# A nanobody against a spider cyclase

A lysine sits on a helix of the target, a cyclase from Araneoidea spiders, and meets an aspartate of the starting 122-residue nanobody. All structures and outcomes here are computed, not measured, with each edit's effect inferred from how a model rates the predicted interface.

Target sequence: MDAPCHFAKGRWTVDQIPLNHLVAPAAVIDITKKAELDRDALVQIEDLQNWEMITGHTLNGTIIMIRSGWGRRWPNRESYTGTADYDPTKLHFPGMSKEAAQWLVDKRQIYGVGIDTLSVDNGVSQDFPTHRILYDKNIFGLENVANMEKLPIYGTTLYVMPMKVGKASGAPTRIMATYPKHLPFYWGK

Starting nanobody: QVQLQESGGGLVQAGGSLRLSCAVSGSISSFTSMDWYRQAPGKQRELVASLAHFFKAMYADSVKGRFTITRDNAKNTVYLQMNSLKPEDTAVYYCHAAAYRLGWWVKPEDYWGQGTQVTVSS

Predicted structure:
Amino acid sequence: MDAPCHFAKGRWTVDQIPLNHLVAPAAVIDITKKAELDRDALVQIEDLQNWEMITGHTLNGTIIMIRSGWGRRWPNRESYTGTADYDPTKLHFPGMSKEAAQWLVDKRQIYGVGIDTLSVDNGVSQDFPTHRILYDKNIFGLENVANMEKLPIYGTTLYVMPMKVGKASGAPTRIMATYPKHLPFYWGK
Amino acid sequence: QVQLQESGGGLVQAGGSLRLSCAVSGSISSFTSMDWYRQAPGKQRELVASLAHFFKAMYADSVKGRFTITRDNAKNTVYLQMNSLKPEDTAVYYCHAAAYRLGWWVKPEDYWGQGTQVTVSS
């Protein structure tokens, strides 16, 4: 977890994030097709609006969870980072556009953004505009999120459980997700 | 239920053109995406072009600038215009659509056509 203060001085530390922001519905924004065609793909405003149209629900009061399909690459560092070396100018992976981040802070009220890549900004980003926009508004970040492929696009409640470290700018985080599954076939015998 | 029917495949010389059609039984406006995939012999099926509802068309790098995906709402049909065809474009081309079932958000239902063969001779 990246706390808002990680890029925005004077913003929330990990221990200052309200509990009602850490237990919230997930809105899963699925860009797996876009990311299959473009390793530098960005969540755009249209992806966010499409989620609201398809589900009939608002993004307000949610944690945005970006599913790029990158989690499948994790066993291979080169595949996951887009490069065989440690040069940050050669990173390639999906993220969220600054325009989408700005739209979220201007037009919605969200609690956090999670992604199944190294960063909420894409790998080619130099100045991390999405980090700055979100964290300036006390919106926390979740990076390297595993098991995104298991989540429905709507109906998940997330329980984000960072280690409570006083005045920390980031923490190791356990994430639990609950969502309705098929009604269990119960033989209420 | 929903059926996808491809047509327009065939044999064409390199540099030629073909237009694939995918006729949809049912309303195409209920889908979250309409896509074209292809599978060459001995290879995995790959996404070629995608037209998501309200999104612009997206293409694989190998076909960008040569292929165009379009939709005709009046005919419930999606097209793939393939220009400047190359021997490496030889494959079975599949129409694909995805839609969420009302009340079930875990995974979209996938609908596949039977495929149409495209063969590009050198």

Numbering runs sequentially along each chain rather than by an antibody scheme. Target residues are always labelled as such, and all others belong to the binder.

That lysine, target Lys33, forms a salt bridge with Asp35 and a hydrogen bond with Ser33, both in CDR1. Framework Leu47 and CDR2 Met58 cover target Leu37, while CDR3 lies along target Pro152, Ile153 and Tyr154. The starting design is the current lead until a variant improves on it.

## CDR3 and the surroundings of target Lys33

Asp35Met/Trp104Met reduces predicted binding and is not carried forward. The model cannot place this variant reliably. Methionine cannot replace the salt bridge from Asp35 to target Lys33, and the tryptophan ring against target His182 is also gone, so either loss could be responsible.

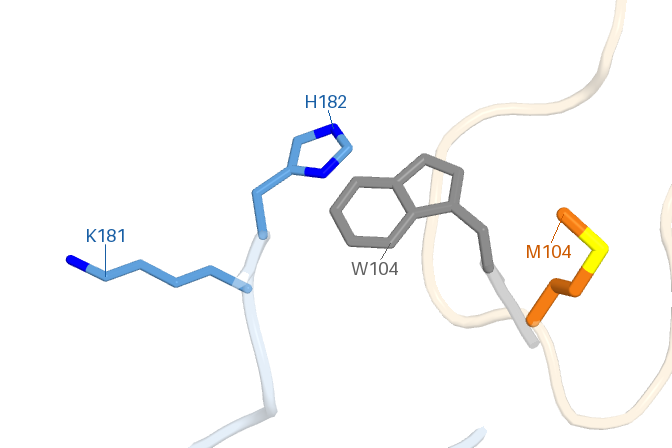
Trp104Met near target Lys181 and His182, with the variant laid onto the earlier pose; old side chains are gray, new ones orange and target residues blue. Dashes in these pictures mark polar contacts in a single prediction; the text counts only contacts that most of the models share.

With Tyr59Met/Tyr100Ser/Val106Pro, predicted binding is about the same, and the current lead stays. Position 59 in CDR2 still only grazes target Leu37, while positions 100 and 106 let go of target Ile153 and Pro152. The pose shifts, and new hydrogen bonds from Tyr37 to target Lys33 and Glu36 may offset these and other losses.

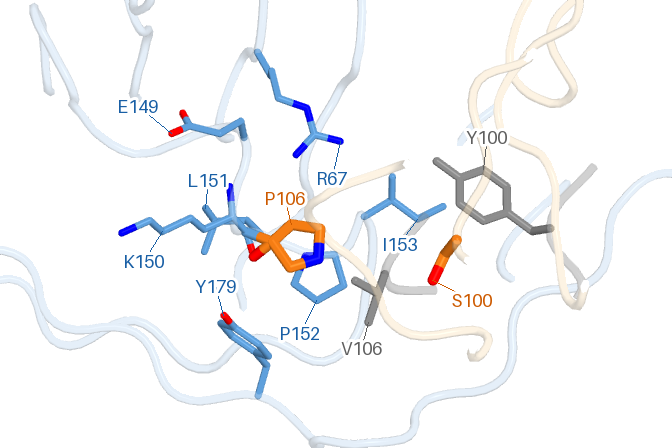
Val106Pro and Tyr100Ser with target Arg67, Glu149 to Ile153, and Tyr179.

Leu102Arg, in CDR3, improves predicted binding and becomes the current lead. Neither leucine nor arginine holds a steady contact with the target here, so the contacts do not explain the gain.

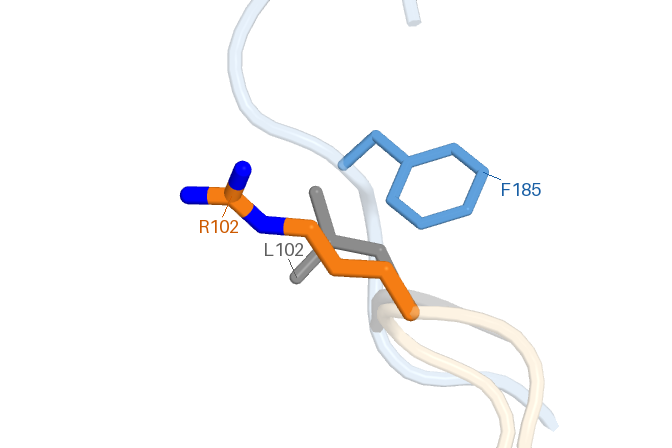
Leu102Arg with target Phe185.

Predicted binding falls sharply with Ser33Thr/Trp104Pro, which is dropped. No dependable pose emerges. Threonine adds a branch where Ser33 hydrogen-bonds to target Lys33, and proline both removes the ring against target His182 and constrains the CDR3 backbone. Their effects cannot be separated.

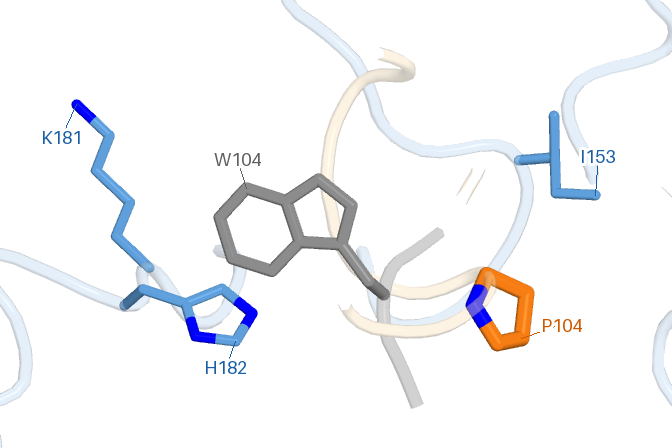
Trp104Pro with target Ile153, Lys181 and His182.

Thr32Trp/Ser50Arg greatly reduces predicted binding and is set aside. Again the placement is uncertain. Thr32 in CDR1 rests against target Ile54, and Ser50 in CDR2 skims target Lys33 and Leu37. Either large replacement may crowd the interface, and arginine could also repel the lysine.

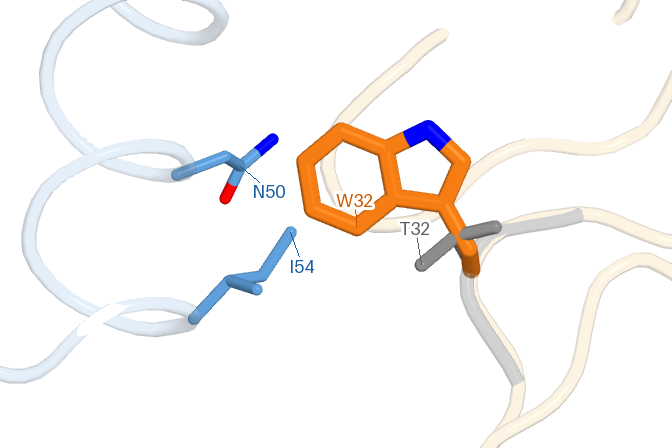
Thr32Trp with target Asn50 and Ile54, the variant laid onto the earlier pose.

For His96Gln/Gly103Lys, predicted binding is much reduced, so the current lead stands. The original CDR3 residues only brush target Lys33 and Leu183, respectively, yet the variant has no reliable pose. Such light contacts explain little, though the loop's shape may depend on either residue.

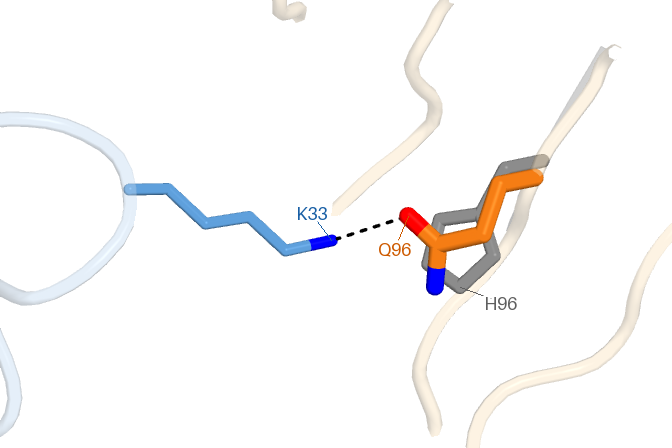
His96Gln with target Lys33.

## CDR2 and CDR3 along the target's helices and loops

Phe54Asn/Tyr59Gln improves predicted binding, and both edits are kept. Phe54 only skims target Glu46 and Asn50, whereas Asn54 settles against the glutamate. A small amide plausibly suits this polar patch better than a phenyl ring. Position 59 still grazes target Leu37, and its share of the gain is unknown.

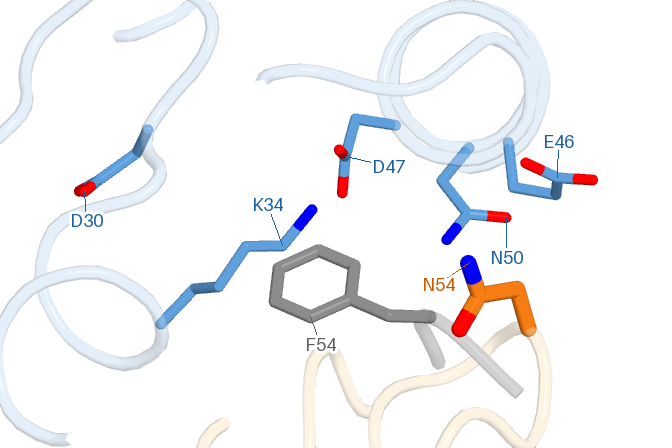
Phe54Asn with target Asp30, Lys34, Glu46, Asp47 and Asn50.

Predicted binding improves with Trp105Val/Pro108Arg, which becomes the current lead. Trp105 lies against target Ile54, Thr55, Ile153 and Tyr154, with a backbone hydrogen bond to target Ile153. The smaller valine instead meets target Pro152 and Pro180, and Arg108 forms a salt bridge with target Asp30 where proline had no steady contact.

The pose shifts, and Val106 takes over the backbone pairing, bonding to target Ile153 and Tyr154. Phe31 reaches target Met53 and Ile54, Arg102 hydrogen-bonds to the backbone of target Met53, and Met58 leaves target Leu37. The gain may come from this rearrangement as a whole.

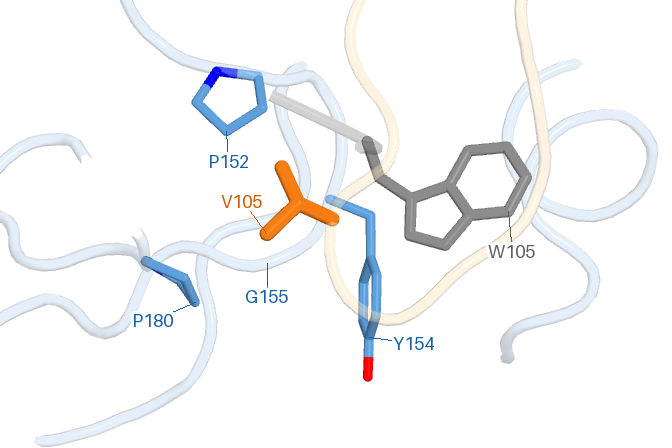
Trp105Val with target Pro152, Tyr154, Gly155 and Pro180, the old binder laid onto the new pose.

Ser50Asn/Val106Glu brings a large reduction in predicted binding and is discarded. Asn50 only brushes target Lys33 and Leu37. Glu106 touches target Pro152 but gives up valine's backbone bonds and its contacts with target Thr55, Ile153 and Tyr154, and the pose moves. A charge probably suits this largely nonpolar spot poorly, although the edit is not tested alone.

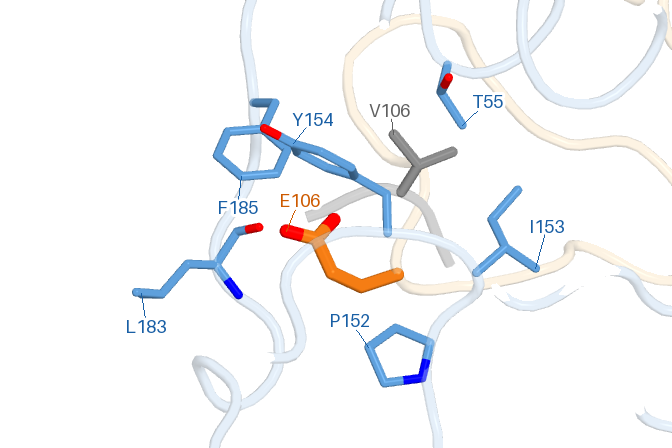
Val106Glu with target Thr55, Pro152, Ile153, Tyr154, Leu183 and Phe185.

Asn54Gln reduces predicted binding, so asparagine stays. In the current lead, Asn54 hydrogen-bonds to target Glu46. The longer glutamine still touches that residue but bonds to target Asn50 instead, while Phe31 loses target Met53 and Ile54 and Thr32 picks up the latter. The extra methylene seems to put the amide in a less useful place.

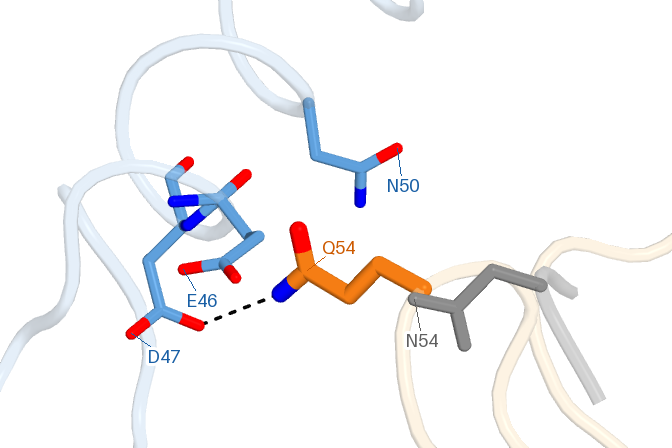
Asn54Gln with target Glu46, Asp47 and Asn50, the old binder laid onto the new pose.

With Lys107Phe, predicted binding is improved, and the edit is carried forward. Lysine touches target Pro152, and phenylalanine keeps that contact while adding target Tyr179. An aromatic ring is a natural partner for proline and tyrosine rings, which likely explains the gain. Nearby, Arg108 gains a hydrogen bond to target Thr32, and Val106 slips off target Thr55.

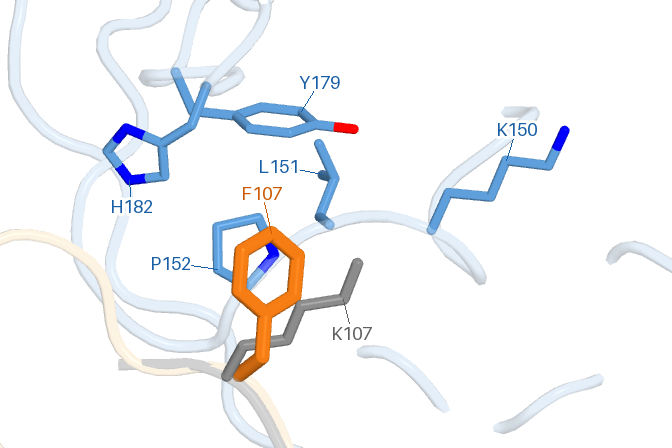
Lys107Phe with target Lys150, Leu151, Pro152, Tyr179 and His182.

Val106Phe reduces predicted binding and is not kept. The ring reaches target Thr55, and the backbone bonds to target Ile153 and Tyr154 survive. However, Phe31 loses target Met53 and Ile54, and Arg102 loses its bond to the backbone of target Met53. The added bulk may improve local contact at the expense of the neighbouring interface.

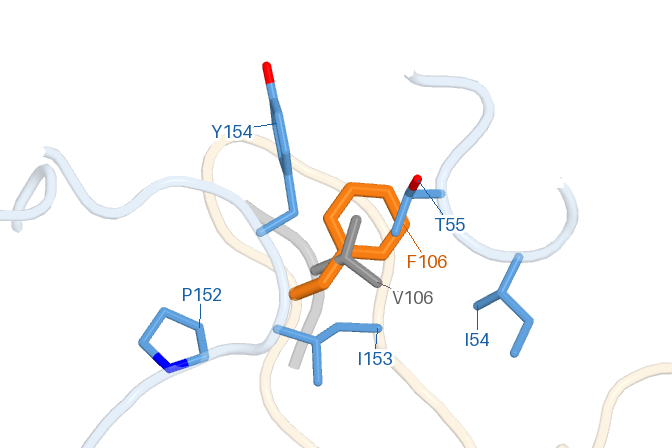
Val106Phe with target Ile54, Thr55, Pro152, Ile153 and Tyr154.

Ala52Ile/Phe55Arg/Val106Ile improves predicted binding and becomes the current lead. Ile52 in CDR2 reaches target Lys33 and Lys34, where alanine had no steady contact; lysine's long carbon stem can accommodate a nonpolar partner. Ile106 adds target Thr55 and preserves the backbone pairing, while position 55 has no steady contact before or after.

His53 now meets target Glu46 and hydrogen-bonds to target Asp47, as Asn54 and Lys56 lose their bonds to that glutamate. No single edit can take the credit.

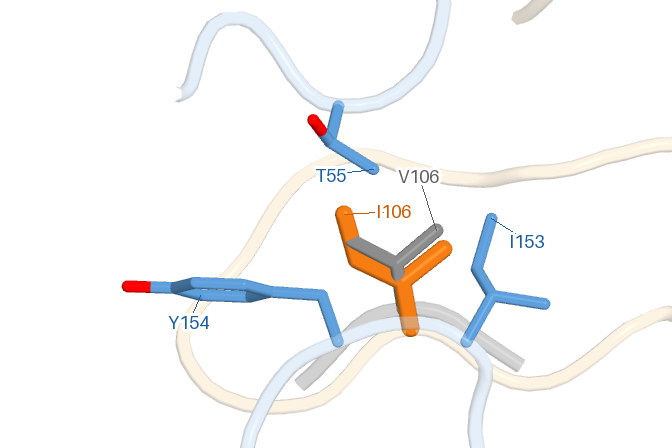
Val106Ile with target Thr55, Ile153 and Tyr154.

## Around target Asp47, Ile54 and Lys34

Predicted binding is reduced by His53Arg/Tyr100His, and the current lead stays. His53 lies against target Glu46, Asp47 and Asn50 and hydrogen-bonds to the last two, whereas arginine only grazes the asparagine. Arg55 gains a salt bridge to target Asp47 but comes close to the like charge of target Lys34, which Ile52 leaves. His100 retains tyrosine's contacts with target Ile54 and Ile153, so position 53 is the likelier cause.

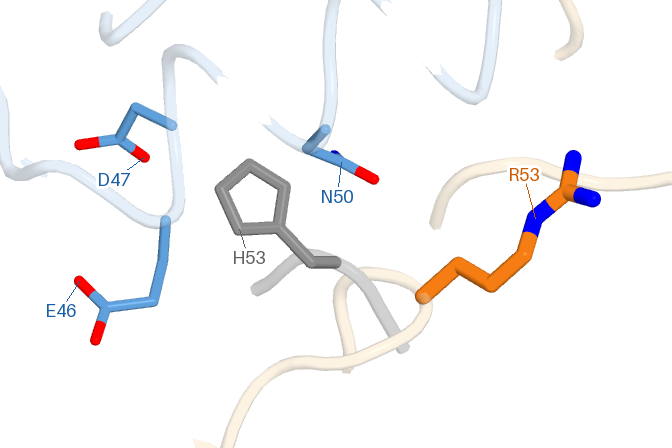
His53Arg with target Glu46, Asp47 and Asn50.

Ser33Leu/Tyr100Met strongly reduces predicted binding and is dropped. The model finds no trustworthy placement. Leucine may crowd target Lys33, which serine now only brushes, and methionine removes the ring against target Ile54 and Ile153. Either could matter, although an earlier pose tolerates serine at position 100 alongside other edits.

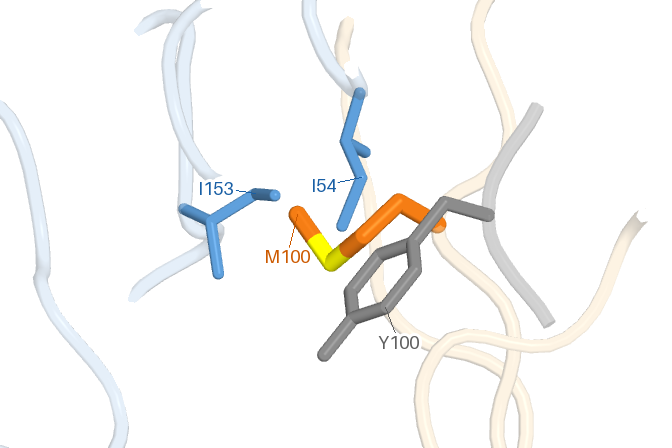
Tyr100Met with target Ile54 and Ile153, the variant laid onto the earlier pose.

Ser33Ala/Ser50Phe/Ile52Leu leaves predicted binding essentially unchanged and does not replace the current lead. Phe50 covers target Lys33, Lys34 and Leu37, far more than serine does, so position 50 can take bulk in this setting. Meanwhile Ala33 and Leu52 lose touch with target Lys33, Met58 leaves target Leu37, and Arg108 nears the like charge of target Arg67. Gains and losses appear to cancel.

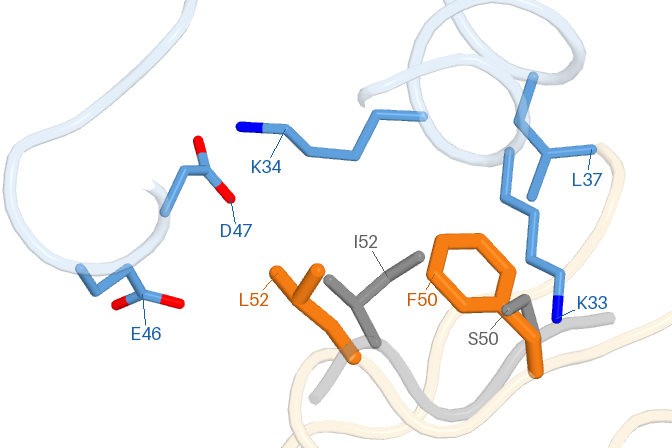
Ser50Phe and Ile52Leu with target Lys33, Lys34, Leu37, Glu46 and Asp47.

## The whole interface

The best design overall carries Ala52Ile/Phe54Asn/Phe55Arg/Tyr59Gln/Leu102Arg/Trp105Val/Val106Ile/Lys107Phe/Pro108Arg. Its predicted binding is greatly improved over the start, and its interface is modelled with confidence.

Final nanobody: QVQLQESGGGLVQAGGSLRLSCAVSGSISSFTSMDWYRQAPGKQRELVASLIHNRKAMQADSVKGRFTITRDNAKNTVYLQMNSLKPEDTAVYYCHAAAYRRGWVIFREDYWGQGTQVTVSS

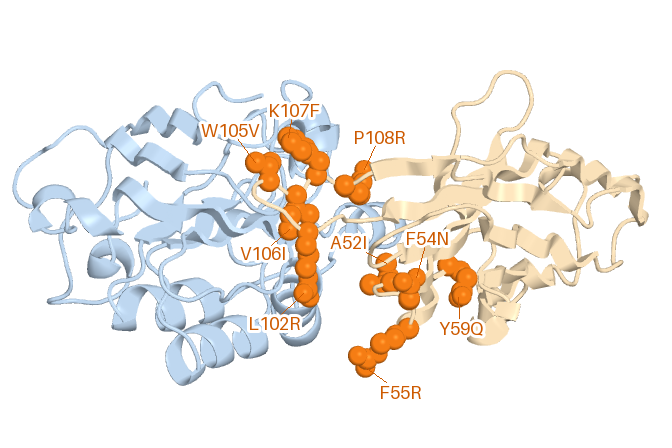
The whole final complex, with the target pale blue, the binder pale orange and side chains that differ from the start as orange spheres.

Around target Lys33, Lys34 and Leu37, the predictions favor an acidic partner, Asp35, surrounded by nonpolar Leu47, Ile52 and Met58. At target Glu46, Asp47 and Asn50 they favor compact polar residues: His53 supplies hydrogen bonds, and asparagine is preferred to glutamine at position 54.

Along target Ile153 and Tyr154, they favor backbone pairing through a medium, branched, nonpolar residue at position 106. Beside it, Val105 meets target Pro152 and Pro180, and aromatic Phe107 meets target Leu151, Pro152 and Tyr179. Tyr100 bridges target Ile54 and Ile153, Arg102 bonds to the backbone of target Met53 and Ile54, and Arg108 pairs with target Asp30.

The clearest edits to avoid, each tested alone, are phenylalanine at position 106 and glutamine at 54. Combined edits also suggest caution with glutamate at 106, arginine at 50 or 53, larger residues at 32 or 33, and replacement of Asp35, His96, Gly103 or Trp104.